# Swaps in a minibinder against a putative acid phosphatase

The surface covered by this 77-residue minibinder consists of an exposed β-strand edge and the neighboring helices and loops of a putative acid phosphatase from Pentapetalae. All structures and outcomes here are predictions; none was measured.

Target sequence: MLSCTTLESSKWCPGKYVTSTQCKVDSDRAIEESIVYLRTSSTLKNDGRGAWIFDIDDTLLSIVPYYKGHHFGGEKLNLSALEEWMSHGKAPALDHSLKLFNEIKARGLLIILVSSRREHLRSATIYNLLHVGSHGWTSLILRGPEDEVKGVQDFKADVRKQLMVGGYRVWGILGDQ

Starting binder: MKKLIKQIADIFNDLFGDDEEAQEAFEEFLDKLKEALEKSSGSVIVTVRLGEKVLVVVFFPGRNMFLFIFEPEDSSQ

The two are predicted to dock like this:
């Protein structure tokens, strides 16, 4: 059942306002409403430089099956075990995120995949993405050795800045914490 | 929450810059986001407009995920 409540700023100036809308729906339906917004209200135009950035883990690919095997947060993160699981390339897609991915792709916009996964997982990650139906992205950016000393947020910020220096305009981001 | 707020601030500053007008808009945006998150576990949509620039933020608290949609200045022309 879809239920949305709008929360708005009471202050309106020409060219300045903040509004909020709260929807009492699961996340999958909220992604679907975002797709509707893109189709009906967005004025984005493909000028060859518009790009969207997507995270991978818990955005396009679910790592819930890994956590089920490790009792859903009953264990502290073991990076080596997580990366071994990822190396099998068998994470399932988050279907609604993939729908958004396909909507952006259908508009001809550039799609940049960015992940905290380390470079040695590149082949397994590509295999996983292709098998769940995520293909046609422009670039896949993983953490090289130089990037591993950064916090994940700093790494992602650096990727955004590098894209802008390269002449791309970031028109959307789907990511997790 | 602190990690999410840091990430949002970085993205906001990348998109809108950090001049006085952008900082005021960011503070108002953050107040609205925090208020909405305290009231519900459902998804939250917050829209910021600065001139011709529009940012739509959708936050999915059940999945710890966010979606940013940025419309550039000339989208209305």
């Amino acid at each position: 059942m879809l239920s949305c409540t709008t929360l708005e700023s009471s202050k309106w100036c020409p060219g300045k306002y903040v509004t909020s809308t709260q929807c009492k729906v699961d996340s999958d339906r909220a992604i679907e409403e975002s797709i509707v917004y893109l189709r009906t209200s967005s004025t984005l135009k493909n000028d060859g430089r518009g790009a969207w950035i997507f995270d991978i883990d818990d955005t396009l690919l679910s790592i819930v099956p890994y956590y089920k095997g490790h009792h859903f947060g009953g264990e502290k993160l073991n990076l080596s075990a997580l990366e071994e699981w990822m190396s099998h390339g068998k994470a399932p897609a988050l279907d609604h995120s993939l729908k958004l991915f396909n909507e952006i792709k259908a508009r001809g916009l550039l799609i940049i995949l960015v992940s905290s996964r380390r470079e040695h997982l590149r082949s397994a990650t590509i295999y996983n993405l292709l098998h769940v139906g995520s293909h046609g992205w422009t670039s896949l950016i993983l953490r090289g050795p130089e990037d591993e000393v950064k916090g994940v947020q700093d790494f992602k910020a650096d990727v955004r800045k590098q894209l802008m220096v390269g002449g791309y305009r970031v028109w959307g981001i789907l990511g997790d914490q | 929450m602190k990690k999410l707020i840091k990430q949002i601030a970085d993205i906001f500053n990348d998109l809108f810059g950090d001049d006085e007008e952008a900082q005021e808009a960011f503070e108002e945006f953050l107040d609205k986001l925090k208020e909405a998150l305290e009231k519900s576990s459902g998804s939250v949509i917050v829209t910021v407009r600065l001139g011709e620039k529009v940012l739509v933020v959708v936050f999915f608290p059940g999945r710890n995920m966010f979606l940013f949609i940025f419309e550039p200045e000339d989208s209305s022309q």

At the start, the binder's third strand paired with the target's backbone from Trp171 to Gln177, and its first helix lay against target Arg160 and Ile173. Each trial was built on the template, meaning the best design so far, and compared with it. Residues belong to the binder unless identified as the target's.

## Trial 1: V56R+F66Y+F68M

Predicted binding improved with V56R+F66Y+F68M, which became the template. Arg56 rested on target Tyr37, as valine had. Tyr66 and Met68 kept the strand's backbone hydrogen bonds but gave up packing against target Ile173. The binder shifted, bringing Leu15 to target Met164 and Phe70 to target Val170. No single swap can be credited.

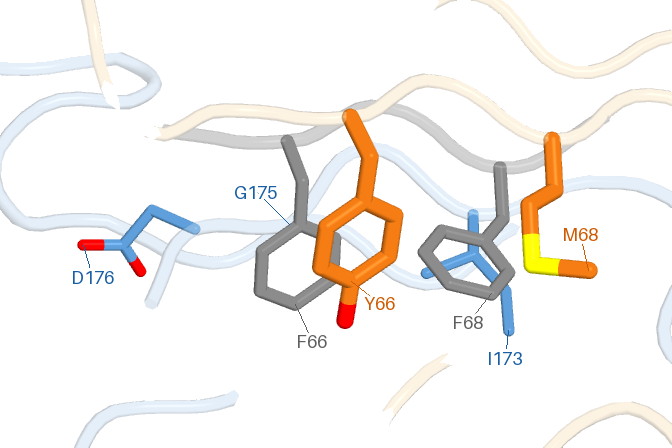
F66Y and F68M beside target Ile173, Gly175 and Asp176, with old side chains gray, new ones orange and target residues blue. Only one of the repeated predictions is pictured each time, with dashes for its possible hydrogen bonds; only those that persist from model to model count as bonds in the text.

## Trial 2: I5T+L67K+E71D

I5T+L67K+E71D was expected to reduce affinity sharply, and the complex could not be modelled reliably. Leu67 had nestled among target Trp52, Leu100 and Leu174, whereas Ile5 and Glu71 made little or no contact. Burying a charge among those hydrophobic residues was the likeliest cause.

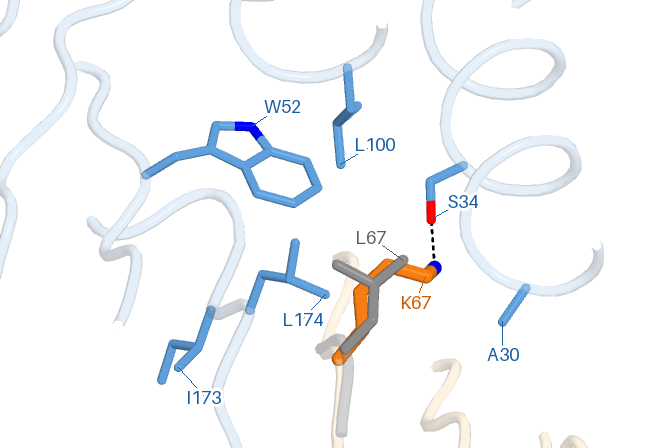
L67K near target Trp52, Leu100 and Leu174.

## Trial 3: E73W+S75D

E73W+S75D left predicted binding essentially unchanged and was not kept. Both positions lay in the binder's tail and made no lasting target contact before or after.

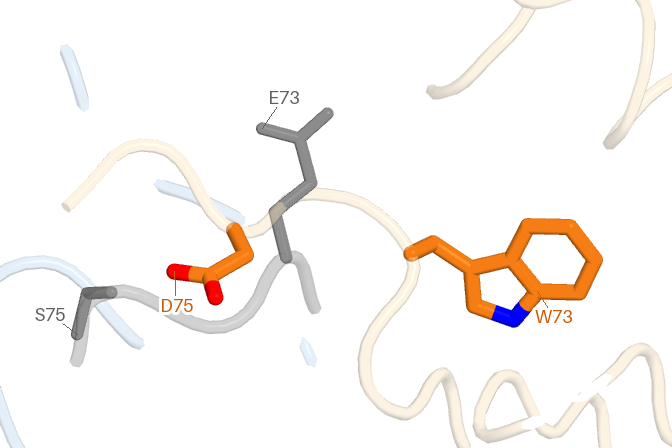
E73W and S75D, with the old binder overlaid on the new pose and no target residue nearby.

## Trial 4: Q7F+L37Y+I45V

The Q7F+L37Y+I45V variant was expected to be a much weaker binder. In the first helix, Phe7 retained glutamine's contacts with target Gln153 and Gln177. Tyr37 stayed off the interface, and position 45 remained marginal. Ile11 slipped off target Ile173, but the contacts do not clearly explain so large a loss.

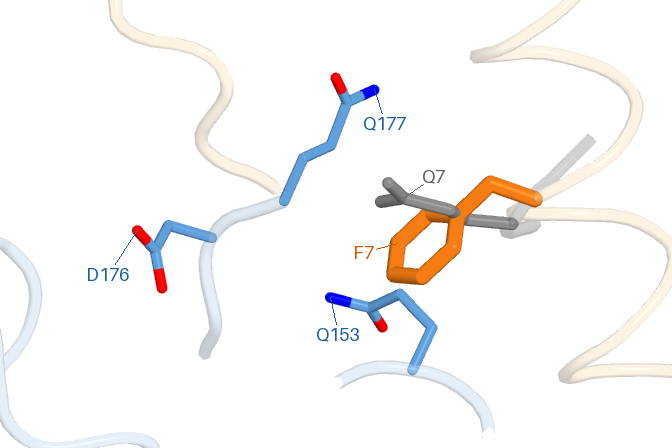
Q7F beside target Gln153, Asp176 and Gln177.

## Trial 5: L37Y+F60D+L67R

Predicted binding was greatly reduced by L37Y+F60D+L67R, and no dependable pose emerged. Leu37 had been off the interface, while Phe60 had covered target Ala30 and Ile31. A charge again replaced Leu67 in its hydrophobic pocket, a plausible cause that this combination could not isolate.

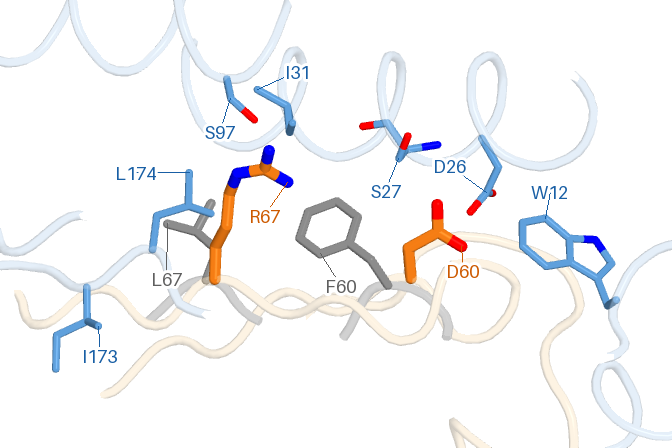
L67R and F60D laid onto the earlier pose, near target Ser27, Ile31 and Leu174.

## Trial 6: K2S+L67M+S75R

With K2S+L67M+S75R, predicted binding held about level, and the template stayed. Met67 preserved leucine's contacts with target Trp52, Leu100 and Leu174 and also reached target Ser34, suggesting that the pocket accepts a flexible nonpolar chain. Positions 2 and 75 remained outside the interface.

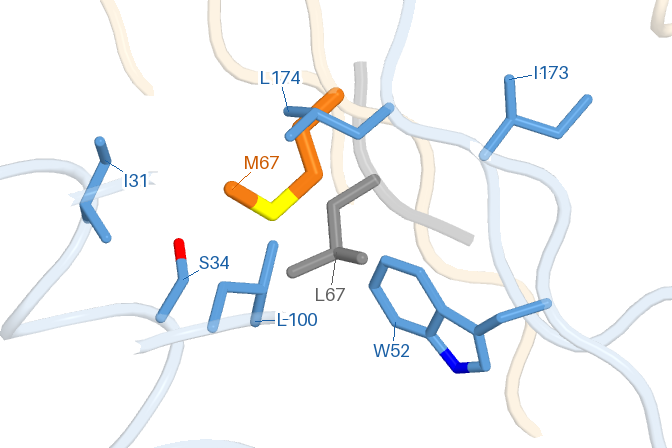
L67M among target Ser34, Trp52, Leu100 and Leu174.

## Trial 7: L37Q+L67Y

A large drop in predicted affinity followed L37Q+L67Y. Tyr67 hydrogen-bonded to target Ala30 and Ser34 but lost target Trp52 and Leu100, probably because its bulky, polar-tipped ring fitted poorly. Gln37 gained contact with target Trp12, while Asn64 lost its backbone pairing with target Gln177.

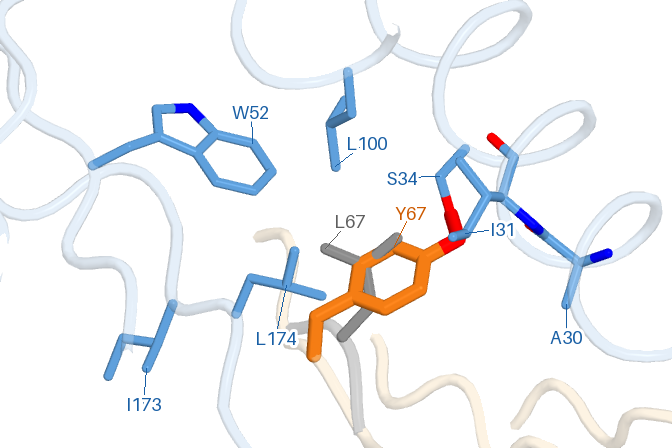
L67Y with target Ala30, Ser34, Trp52 and Leu174.

## Trial 8: G42Y+Y66N

G42Y+Y66N was expected to make a far weaker binder. Asn66 kept the backbone bond to target Gly175 but lost the ring's packing over target Gly175 and Asp176, and Asn64 came unpaired. Tyr42, in a loop, reached target Val25. The missing ring may have mattered, since glycine leaves a flat surface that aromatics cover well.

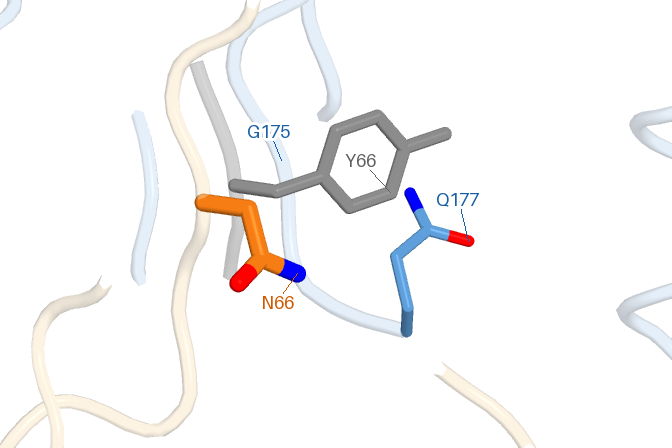
Y66N near target Gly175 and Gln177, with the old binder overlaid on the new pose.

## Trial 9: R56F+I69V+E71Y

R56F+I69V+E71Y reduced predicted binding. Ile69 had reached target Tyr37, Leu38 and Trp52; the shorter valine kept only the tryptophan. Tyr71 took up the vacated contacts and Phe56 lay against target Ser34 and Tyr37, apparently without making up the difference.

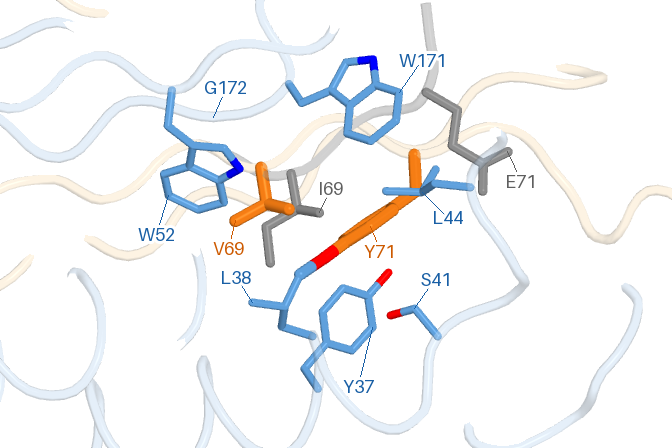
I69V and E71Y near target Tyr37, Leu38, Leu44 and Trp52.

## Trial 10: R56K+D74E

Affinity was expected to fall with R56K+D74E. On the second strand, Lys56 only grazed target Tyr37, while position 74 stayed clear of the target. Lysine kept the charge, so arginine's flat guanidinium group may be what suited the aromatic ring.

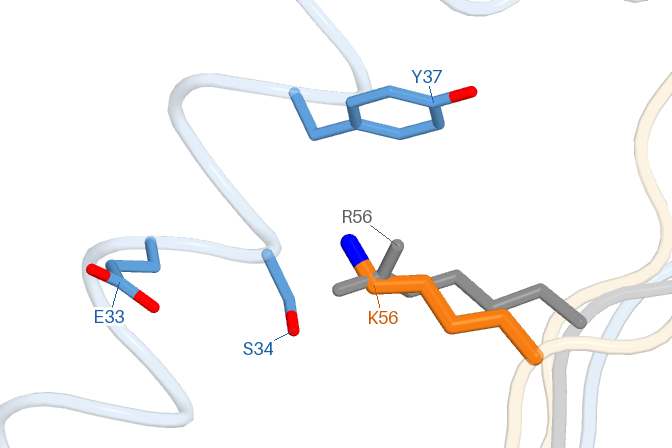
R56K beside target Glu33, Ser34 and Tyr37.

## Trial 11: R56Q+R63E

R56Q+R63E gave a weaker predicted binder. Gln56 traded contact with target Tyr37 for a hydrogen bond to target Ser34. Glu63 still hydrogen-bonded to target Ser27 but no longer packed against it. Either loss could have contributed.

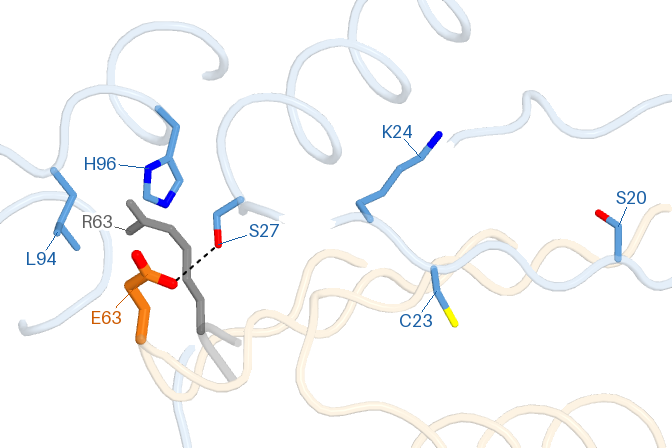
R63E near target Lys24, Ser27 and His96.

## Trial 12: V48K+R63N

V48K+R63N was expected to enhance affinity and was carried forward. On the first strand, Lys48 reached target Val18, where valine had made no steady contact. Asn63 retained the hydrogen bond to target Ser27 with a smaller, neutral side chain. These modest differences leave the source of the gain unclear.

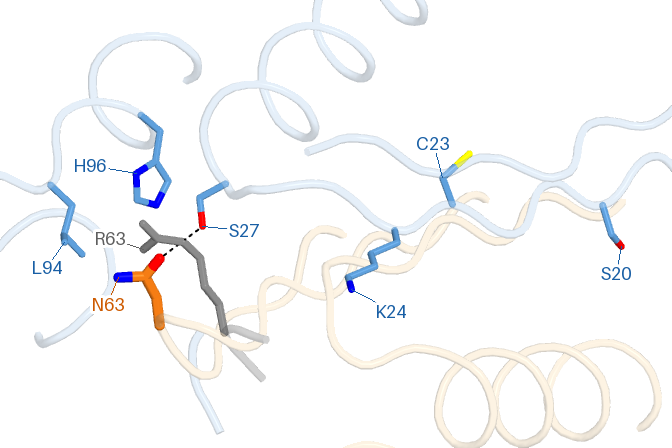
R63N near target Lys24, Ser27 and His96.

## Trial 13: Q7R+I11L

Predicted binding fell steeply with Q7R+I11L. Leu11 kept isoleucine's partners, target Arg160 and Ile173. Arg7 hydrogen-bonded to the target backbone at Gln177, whereas glutamine had bonded at Asp176, and Lys3 and Leu4 lost contact with target Gln177. The longer side chain may have unseated the start of the helix.

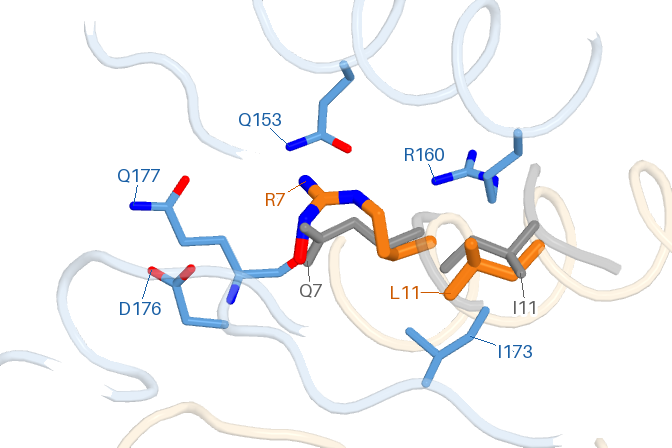
Q7R and I11L with target Arg160, Ile173, Asp176 and Gln177.

## Trial 14: G62E+N63F

The G62E+N63F variant was expected to be a stronger binder and became the template. Where glycine had made no lasting contact, Glu62 met target Lys24 and formed a backbone hydrogen bond to target Ser27. Phe63 exchanged asparagine's hydrogen bond for packing against target Ser27, Ile31 and His96. The loop's broader coverage plausibly explained the gain.

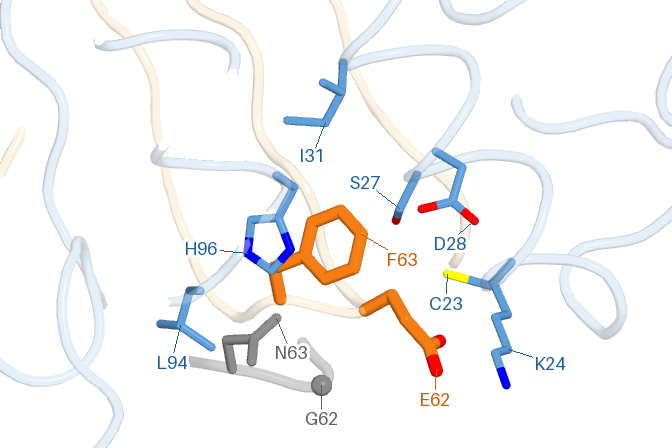
G62E and N63F beside target Lys24, Ser27, Ile31 and His96.

## Trial 15: S40A+R56Q

S40A+R56Q greatly reduced predicted binding. Position 40 was off the interface in both designs, whereas Gln56 left target Tyr37 and merely brushed target Ser34. Glu62 and Phe63 also lost contacts. Removing the arginine was the more likely cause.

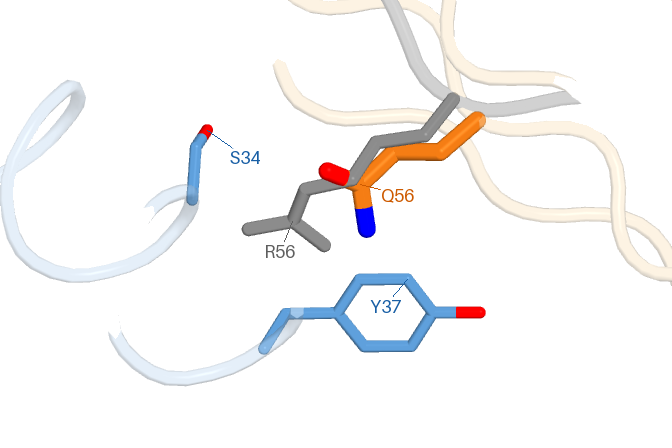
R56Q beside target Ser34 and Tyr37.

## Trial 16: L4F+F59Y

No appreciable change in affinity was predicted for L4F+F59Y, so the template was retained. Both positions still touched target Gln177, and the hydrogen bond that Tyr59 added there brought no evident net benefit.

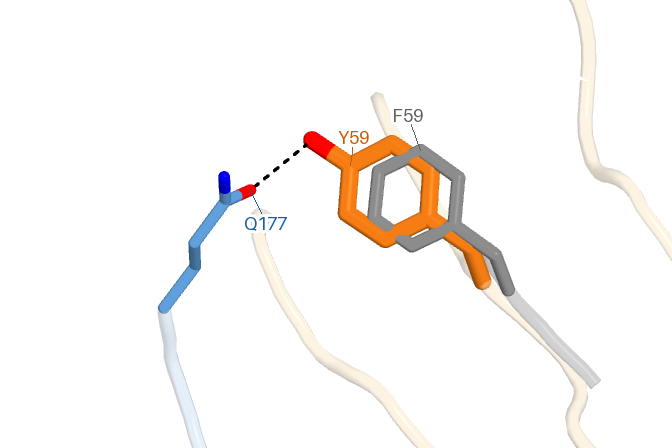
F59Y beside target Gln177.

## Trial 17: E62G+F63K

E62G+F63K was expected to reduce affinity. Gly62 lost target Lys24 and Ser27, while Lys63 kept target Ser27 but lost target Ile31 and His96. This supported the value of the loop's coverage without separating the two positions.

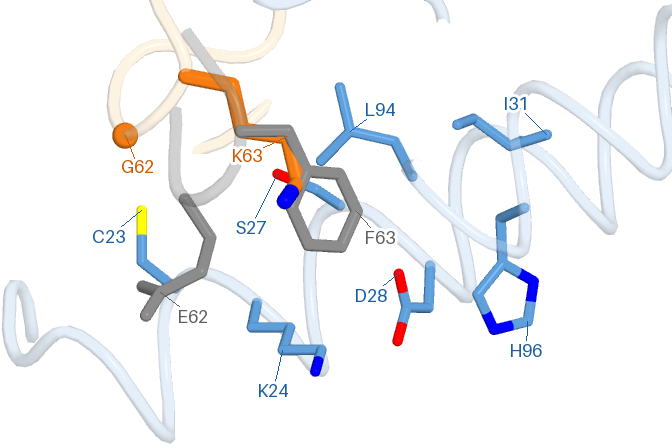
E62G and F63K near target Lys24, Ser27, Ile31 and His96.

## Trial 18: S43T+F60D+P72E

Predicted binding was about the same with S43T+F60D+P72E, which was not adopted. Thr43 exchanged hydrogen bonds to target Asp26 and Ser27 for contact with target Ala30. Asp60 lost target Ile31, and Glu72 gained a salt bridge to target Arg169, so gains and losses may have cancelled. Tolerance of Asp60 here pointed further toward Arg67 as the problem in trial 5.

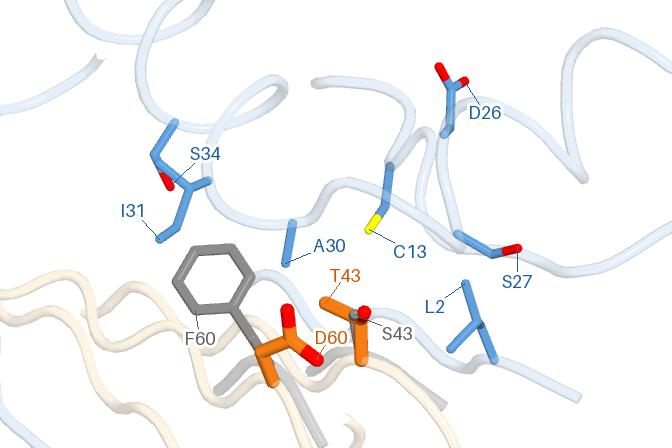
S43T and F60D near target Asp26, Ser27, Ala30 and Ile31.

## The resulting design

The best design came from trial 14 and carried V48K+R56 in place of the original valines, together with G62E+R63F+F66Y+F68M. It was expected to be a much stronger binder than the starting design, and its interface was modelled with confidence.

Final binder: MKKLIKQIADIFNDLFGDDEEAQEAFEEFLDKLKEALEKSSGSVIVTKRLGEKVLRVVFFPEFNMYLMIFEPEDSSQ

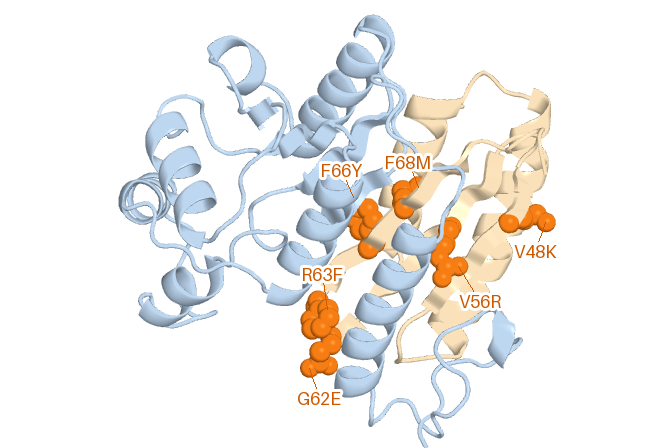
The final complex, with the target pale blue, the binder pale orange and side chains that differ from the start as orange spheres.

## What this target wants from a binder

The predictions favored a strand paired with the target's edge through binder positions 64, 66, 68 and 70. Along it, they favored leucine or methionine at 67, facing target Trp52 and Leu174, an aromatic ring at 66, and isoleucine at 69. Around it, they favored arginine at 56 against target Tyr37, Glu62 with Phe63 over the target helix bearing Ser27 and Ile31, and Gln7 with Ile11 in the first helix.

They disfavored designs with a charge or tyrosine at 67, asparagine at 66, phenylalanine or arginine at 7, or a replacement for Arg56, even lysine. Swaps at tail positions 73 and 75 offered no predicted gain. Because swaps always came in groups, each single-position preference remains an inference.